# Nanobody edits against UPF0235 protein A2103_04590

A tryptophan, the only one in the target, sat on a strand in a site made largely of loops. The target was UPF0235 protein A2103_04590 from Gammaproteobacteria, and the binder was a nanobody, numbered here sequentially along its chain. All structures and binding outcomes were computational estimates, and none was measured.

Target sequence: MRSDNFYHWEKENLIVQVHAQPRAKRDEIAGVYDHALKVRIKAPPVDGKANDYLCRFLADQFEVPIRQVILKSGEHDRKKRFQIHAPQKLPKEISADDKQNRTR

Starting nanobody: EVQLQASGGGLVQAGGSLRLSCAASGSKFKVLIWAWYRQSPGKERELVAKSSRYYTEYADSVKGRFTISNDAAKNTVDLQMNSLKPEDTAVYYCNALLLVYYGGGSDLEDVWGQGTQVTVSS

Predicted structure:
Amino acid sequence: MRSDNFYHWEKENLIVQVHAQPRAKRDEIAGVYDHALKVRIKAPPVDGKANDYLCRFLADQFEVPIRQVILKSGEHDRKKRFQIHAPQKLPKEISADDKQNRTR
Amino acid sequence: EVQLQASGGGLVQAGGSLRLSCAASGSKFKVLIWAWYRQSPGKERELVAKSSRYYTEYADSVKGRFTISNDAAKNTVDLQMNSLKPEDTAVYYCNALLLVYYGGGSDLEDVWGQGTQVTVSS
Repeated sequence: MRSDNFYHWEKENLIVQVHAQPRAKRDEIAGVYDHALKVRIKAPPVDGKANDYLCRFLADQFEVPIRQVILKSGEHDRKKRFQIHAPQKLPKEISADDKQNRTR
Repeated sequence: EVQLQASGGGLVQAGGSLRLSCAASGSKFKVLIWAWYRQSPGKERELVAKSSRYYTEYADSVKGRFTISNDAAKNTVDLQMNSLKPEDTAVYYCNALLLVYYGGGSDLEDVWGQGTQVTVSS
């Protein structure tokens, strides 16, 4: 059973499910849990500030400008879907060896 | 300002090979996506090949014959064109989506090189 389908590729776009945990002691990618990349952030869990903080953290981790990080769904939920356009770095939990990216 | 310079075009017989090269130069930047496009007379410009760090795509008409590759250290992209056909005759353009750095930040720029003619004779 493949339980790691928390992401997939659509051409150069990475689509990734993220479980946000605010009020953390540090910003970090904390592994895969329940079909999502668990991301801890120091931001409080209020309004759009947490989402903005999360976008900036993800942009840094994938080494892209913030406008390349698009929240696709889950604006008010802990479980969110992001599009990362042309990421330059991947966390260890995400592989570039998706079969869709290997076949052309 | 970043500029793209393409080279390697020319005349070749069907079945032959050519290698196009494109170099980016200028201020501080990082290339996020390289692409090659081509345009034949009377047709719209079409994507030939696109390459980002984790994704590569080819037009169906060139799959198995053309290979895109890049050298991040030199900021160059190549297009190796094998088994060329007369229908590959076109002006070829390199294109890059760049992350350009400047004093207070960075920005995305979509930059095009000048075209280089490829002509494939029967």

In the starting model, the binder's CDR2 placed Tyr54 against target Trp9 and the loop from Pro87 to Leu90. Binder Lys30, Lys50, Glu57 and Asp107 formed salt bridges with target Glu63, Glu12, Lys11 and Arg67, respectively. Each nanobody mutant was compared with the baseline, meaning the best design up to that point.

## p.Tyr58Gly

The p.Tyr58Gly mutant was predicted to bind far more weakly and was dropped. This CDR2 tyrosine had only grazed target Arg104, yet without it the complex could not be modelled reliably. So slight a contact did not explain the loss; the ring may have supported the nanobody's own structure.

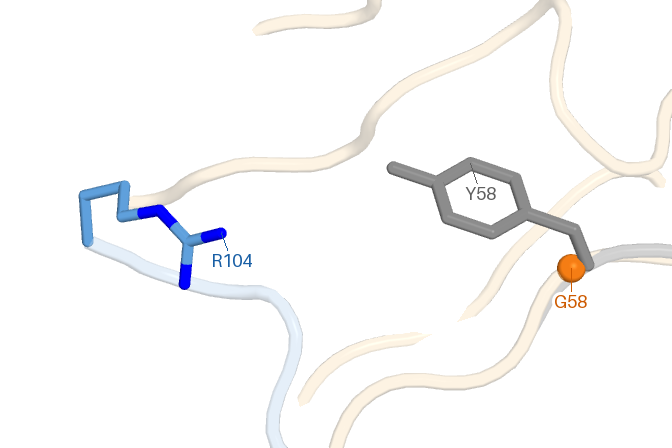
The p.Tyr58Gly edit near target Arg104, with the old side chain gray, the new residue orange and the target blue. Only one of the repeated predictions is pictured each time, with dashes for its possible hydrogen bonds; only those that persist from model to model count as bonds in the text.

## p.Tyr55Arg

Predicted affinity fell sharply with p.Tyr55Arg, and the baseline stood. In CDR2, Tyr55 had rested against target Lys11 and Glu12, whereas the mutant had no dependable pose. Arginine might have paired with the glutamate, but repulsion from the lysine perhaps outweighed that.

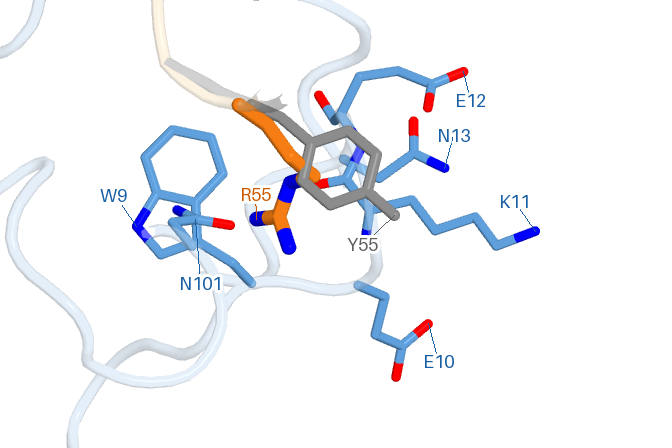
The p.Tyr55Arg mutant laid onto the baseline pose, beside target Trp9, Lys11 and Glu12.

## p.Ser52Asn

The p.Ser52Asn edit was predicted to diminish binding greatly and was discarded. Ser52 of CDR2 had just reached target Glu12, and asparagine left the nanobody's placement uncertain. The larger amide may have lacked room.

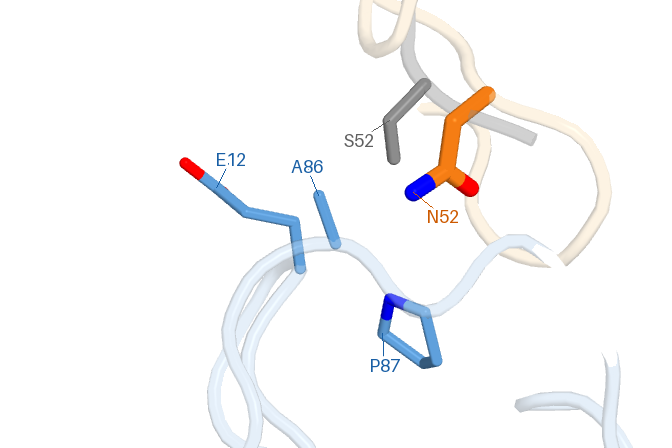
The p.Ser52Asn edit with target Glu12, Ala86 and Pro87.

## p.Ser52Ala

The p.Ser52Ala edit was predicted to boost binding and entered the baseline. Alanine brushed target Glu12 as lightly as serine had, so the contacts offered no explanation. Together with the asparagine result, this suggested that a small, nonpolar residue suited the shape of CDR2.

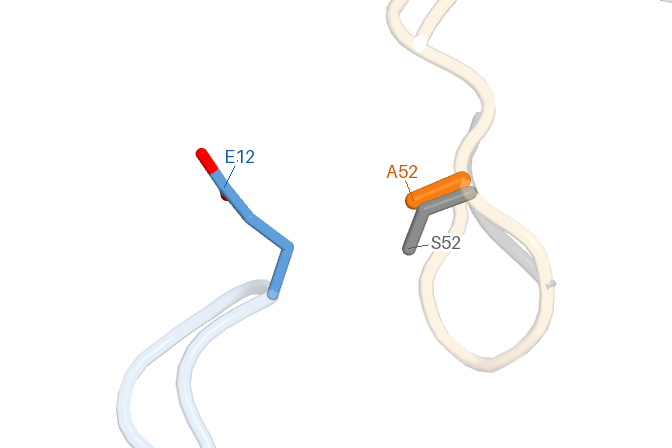
The p.Ser52Ala edit beside target Glu12.

## p.Gly104Ser

Predicted affinity was essentially unchanged by p.Gly104Ser, so the baseline kept glycine. Neither residue at this CDR3 position made persistent contact with the target, consistent with the neutral outcome.

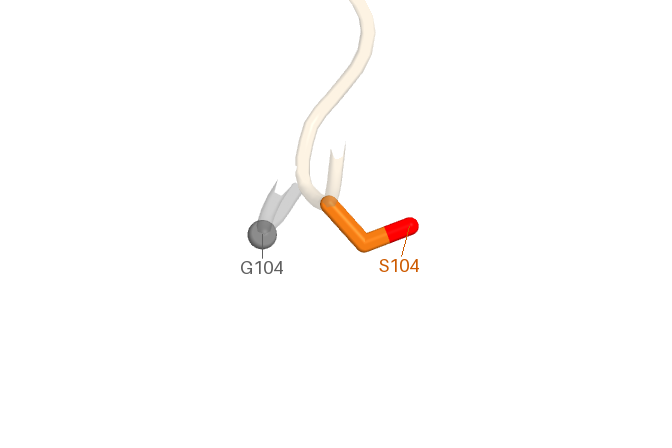
The p.Gly104Ser edit, with no target residue near enough to draw.

## p.Tyr54Val

With p.Tyr54Val, the nanobody was expected to be a much weaker binder, and tyrosine stayed. Its ring had lain against target Trp9, Pro87, Gln88, Lys89 and Leu90, while valine gave no trustworthy complex. Although hydrophobic, valine was probably too short to span that surface.

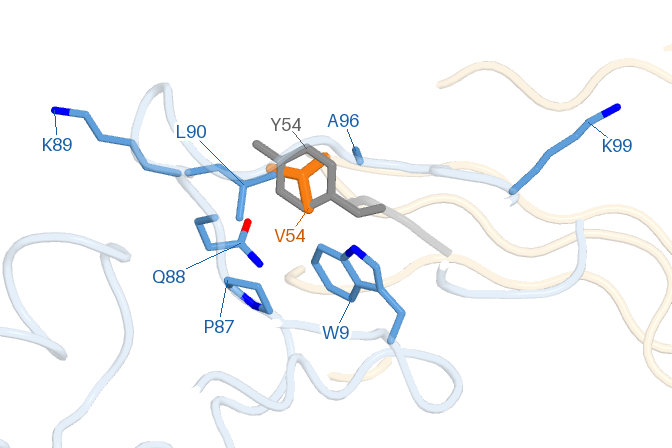
The p.Tyr54Val edit among target Trp9, Pro87 to Leu90, and Ala96.

## p.Tyr54Gln

The p.Tyr54Gln mutant was predicted to bind far more weakly and was set aside. Its contacts could not be assigned with confidence. Glutamine had more reach than valine, but a flexible polar chain was presumably a poor substitute for a flat ring against target Trp9 and Pro87.

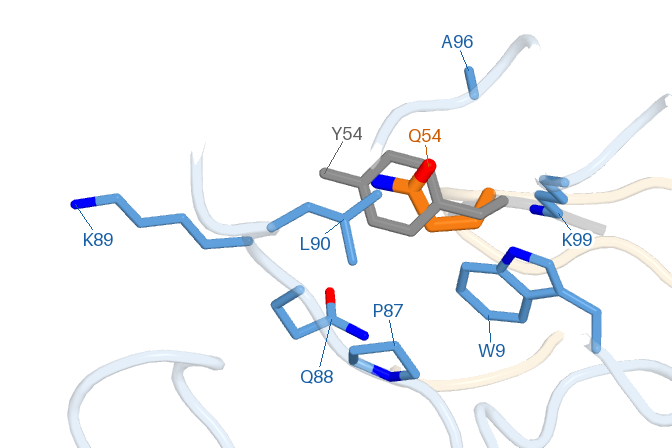
The p.Tyr54Gln mutant overlaid on the baseline pose, with target Trp9 and Pro87 to Leu90.

## p.Ile33Glu

With p.Ile33Glu, predicted affinity fell steeply, and the edit was rejected. Ile33 in CDR1 had nestled against target Glu12 and Ala86; the mutant found no convincing pose. A carboxylate there probably sacrificed nonpolar packing and repelled the target's glutamate.

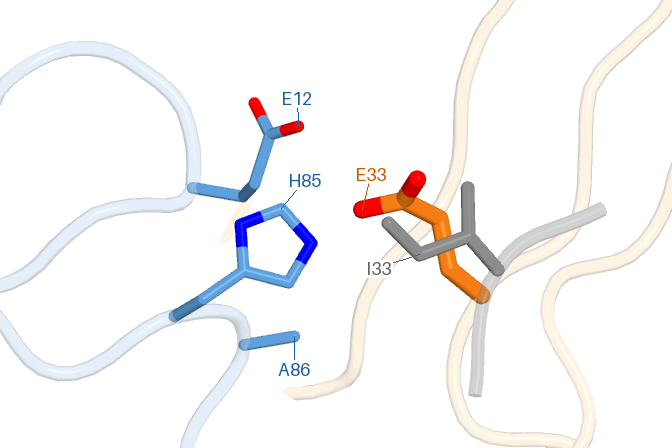
The p.Ile33Glu edit facing target Glu12, His85 and Ala86.

## p.Leu32Ala/p.Tyr54Phe/p.Tyr55Thr/p.Gly104Ser

The p.Leu32Ala/p.Tyr54Phe/p.Tyr55Thr/p.Gly104Ser mutant was expected to be a stronger binder, and all four edits were carried forward. Phe54 kept the tyrosine's partners, added target Ala96 and formed a backbone-to-backbone hydrogen bond with target Asp97. Thr55 still met target Lys11 and Glu12 and also reached Trp9 and Asp97. In CDR1, Ala32 retained only a light touch on target Gln88, while Ser104 in CDR3 had no steady partner.

Elsewhere, binder Glu57 settled against target Lys11 but approached the like-charged Glu12, and binder Leu108 lost contact with target Arg67. The smaller side chains may have let CDR2 sit closer, although no single edit could be credited.

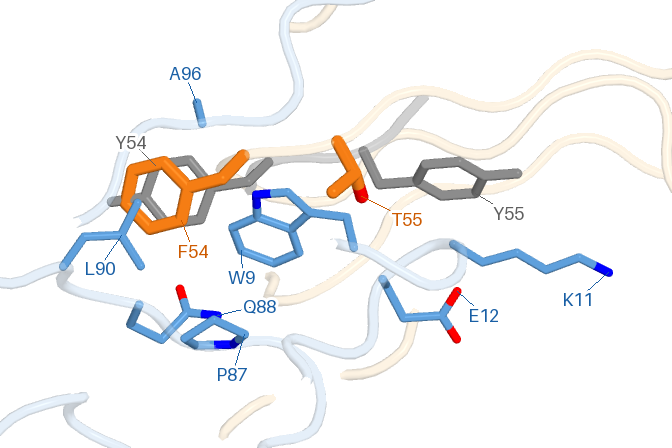
The p.Tyr54Phe/p.Tyr55Thr edits with target Trp9, Lys11, Glu12, Pro87, Gln88, Leu90 and Ala96.

## p.Ala52Lys/p.Phe54Trp/p.Leu97Lys/p.Leu108Tyr

Together, p.Ala52Lys/p.Phe54Trp/p.Leu97Lys/p.Leu108Tyr were predicted to diminish binding severely, and none was kept. Binder Ala52 and Leu97 had skimmed target Glu12 and His85, respectively; Phe54 had lain beside target Trp9, and Leu108 against target Gln68. No reliable pose emerged for the mutant. Added bulk or the two new positive charges could have been responsible, but their effects were inseparable.

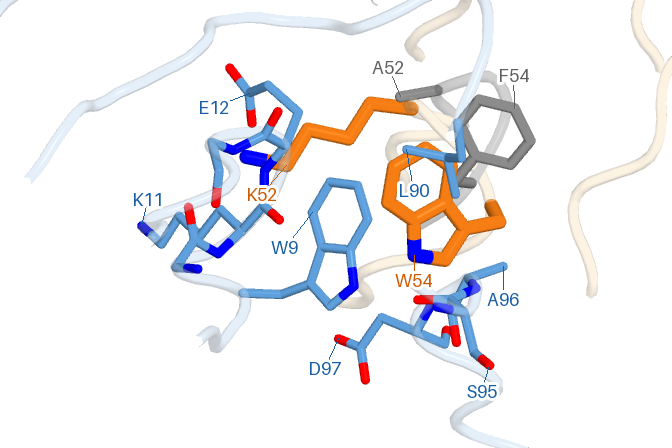
The p.Ala52Lys/p.Phe54Trp edits laid onto the baseline pose, near target Trp9, Glu12, Leu90 and Asp97.

## p.Arg53His

The p.Arg53His mutant was predicted to bind much more weakly, leaving the baseline intact. Arg53 in CDR2 had lain along target Gln88 and hydrogen-bonded to its backbone. Histidine made only glancing contact with target Pro87 and Gln88, apparently lacking the reach for either role.

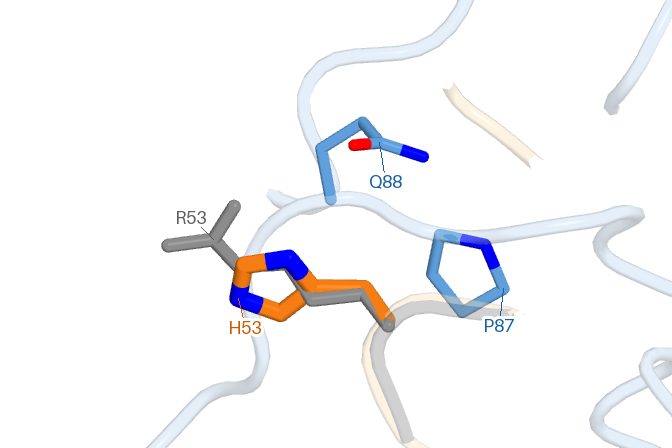
The p.Arg53His edit beside target Pro87 and Gln88.

## p.Arg53Val

Predicted affinity fell with p.Arg53Val, so arginine remained. Valine preserved packing against target Gln88 but could not donate a side-chain hydrogen bond, and binder Leu108 regained target Arg67. That packing may explain why the loss was milder than with histidine.

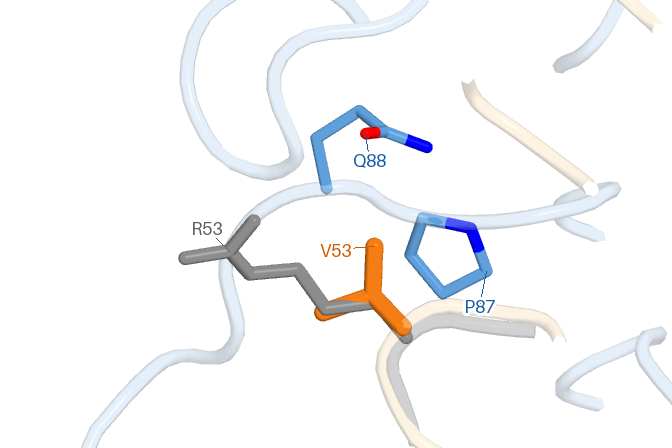
The p.Arg53Val edit with target Pro87 and Gln88.

## p.Val100Asn

The p.Val100Asn edit left predicted binding about level and was not adopted. Neither side chain engaged the target consistently, which probably made this CDR3 position tolerant of the change in polarity.

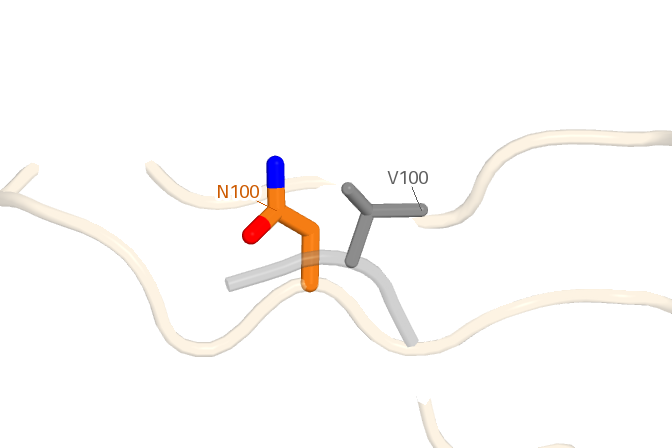
The p.Val100Asn edit, with no target residue within drawing range.

## p.Leu108Thr

The p.Leu108Thr mutant was predicted to bind more tightly and became the baseline. Both versions of this CDR3 residue leaned on target Gln68, leaving the gain unexplained by contacts. A smaller, more polar side chain may have been a better neighbour for that helix glutamine.

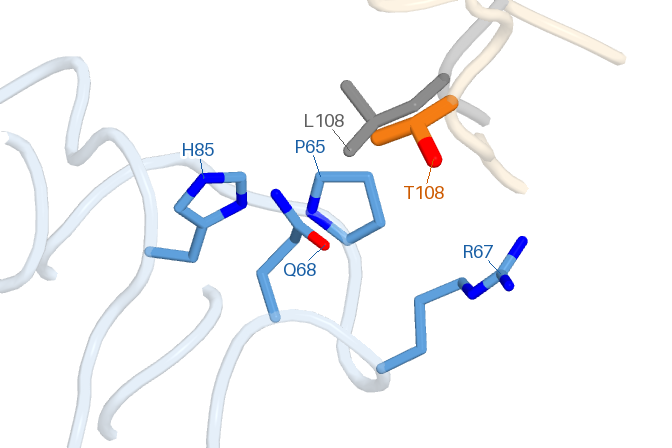
The p.Leu108Thr edit near target Pro65, Arg67, Gln68 and His85.

## p.Phe54His

With p.Phe54His, the design was expected to be a far weaker binder, so phenylalanine was retained. Histidine kept much of the ring's packing and the backbone bond to target Asp97, and added hydrogen bonds to the backbone of target Pro87 and Gln88. However, it no longer packed against Gln88 or Lys89, and binder Arg53 lost its bond to target Gln88. The new bonds apparently could not repay those losses and the cost of burying a polar ring.

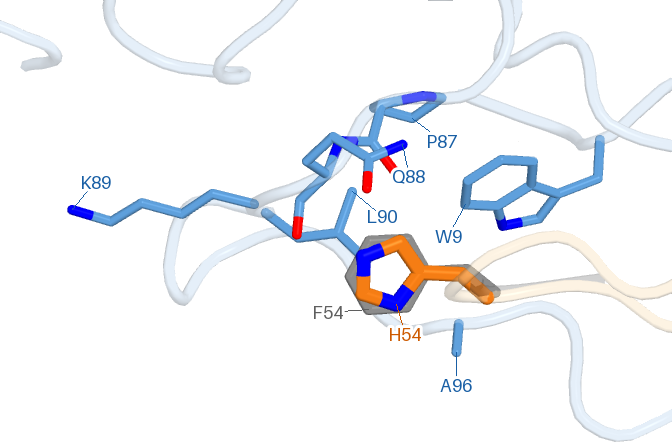
The p.Phe54His edit among target Trp9, Pro87 to Leu90, and Ala96.

## p.Leu99Tyr

Predicted affinity rose with p.Leu99Tyr, which joined the baseline. Leu99 in CDR3 had contacted target Pro65 and Gln88. Tyrosine extended that packing to target Val64 and Gln68, and hydrogen-bonded to Gln68 and the backbone of His85 and Ala86. Binder Thr108 gained target Pro65 and Arg67, while binder Thr55 lost target Asp97. The hydroxyl-tipped ring seemed to bridge two stretches of the target, adding polar bonds without surrendering its own packing.

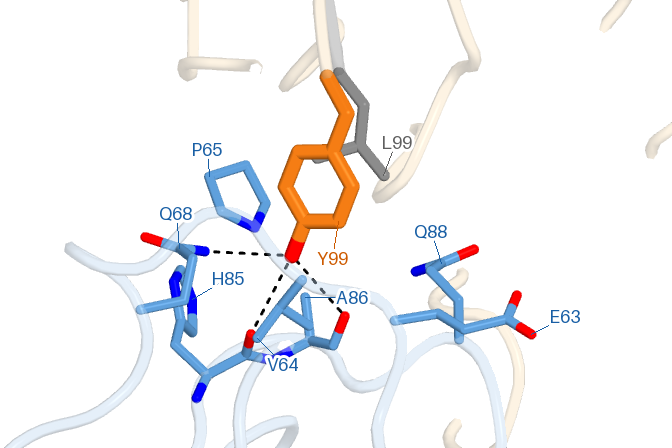
The p.Leu99Tyr edit with target Val64, Pro65, Gln68, His85, Ala86 and Gln88.

## p.Phe54Tyr/p.Thr56Asn/p.Tyr99His/p.Ser106Val

The p.Phe54Tyr/p.Thr56Asn/p.Tyr99His/p.Ser106Val mutant was predicted to bind more weakly and was not kept. Tyr54 gained a hydrogen bond to the backbone of target Gln88 but lost the one to Asp97. His99 still hydrogen-bonded to target Gln68, yet gave up packing there and the bonds to His85 and Ala86. Asn56, like threonine, hardly met target Gln100 and Asn101. Val106 made fuller contact with target Pro65, and binder Lys30 slipped off target Gln88. The losses at positions 54 and 99 were plausible causes, though neither was isolated.

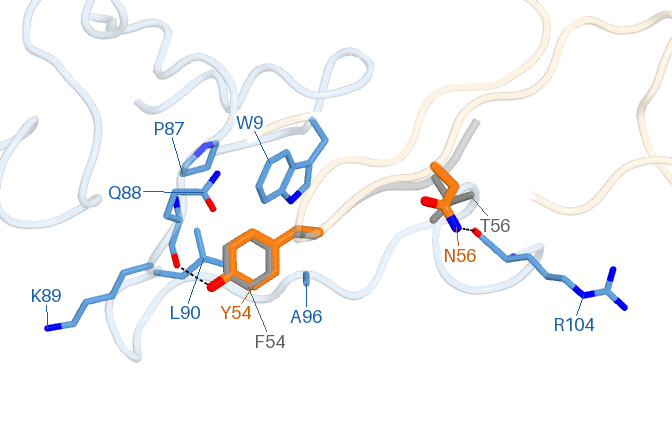
The p.Phe54Tyr/p.Thr56Asn edits with target Trp9, Pro87 to Leu90, Ala96 and Arg104.

## The resulting design

The best design carried p.Leu32Ala/p.Ser52Ala/p.Tyr54Phe/p.Tyr55Thr/p.Leu99Tyr/p.Gly104Ser/p.Leu108Thr. It was predicted to bind far more tightly than the starting nanobody, with a confidently modelled interface.

Final nanobody: EVQLQASGGGLVQAGGSLRLSCAASGSKFKVAIWAWYRQSPGKERELVAKSARFTTEYADSVKGRFTISNDAAKNTVDLQMNSLKPEDTAVYYCNALLYVYYGSGSDTEDVWGQGTQVTVSS

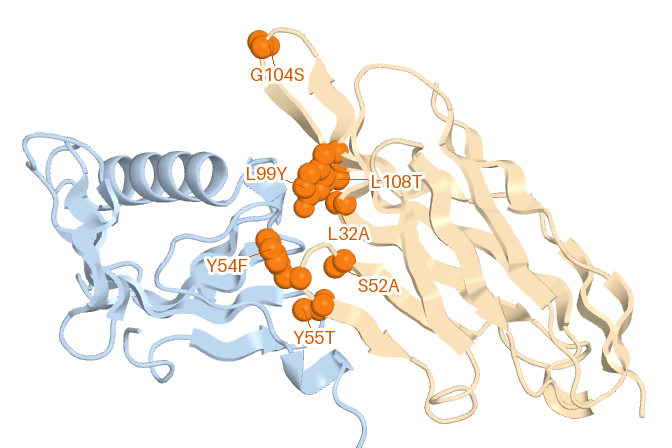
The final complex, with the target pale blue, the binder pale orange and side chains that differ from the start as orange spheres.

The predictions favored two aromatic anchors on the binder: a six-membered ring at 54, against target Trp9 and the Pro87 to Leu90 loop, and tyrosine at 99, between target Pro65, Gln68 and Ala86. They also favored arginine at 53 to reach the backbone of target Gln88, nonpolar isoleucine at 33, small alanine at 52 and threonine at 108. Phe54 and Thr55 were favored over the starting tyrosines only within a combined mutant. Salt bridges from binder Lys50, Glu57 and Asp107 persisted but were never tested by edits.

The predictions disfavored short or polar replacements for the ring at 54, an acid at 33, arginine at 55, added bulk at 52, shorter residues at 53 and glycine at 58. Extra hydrogen bonds at the anchors accompanied tighter predicted binding only where the anchors' existing packing survived.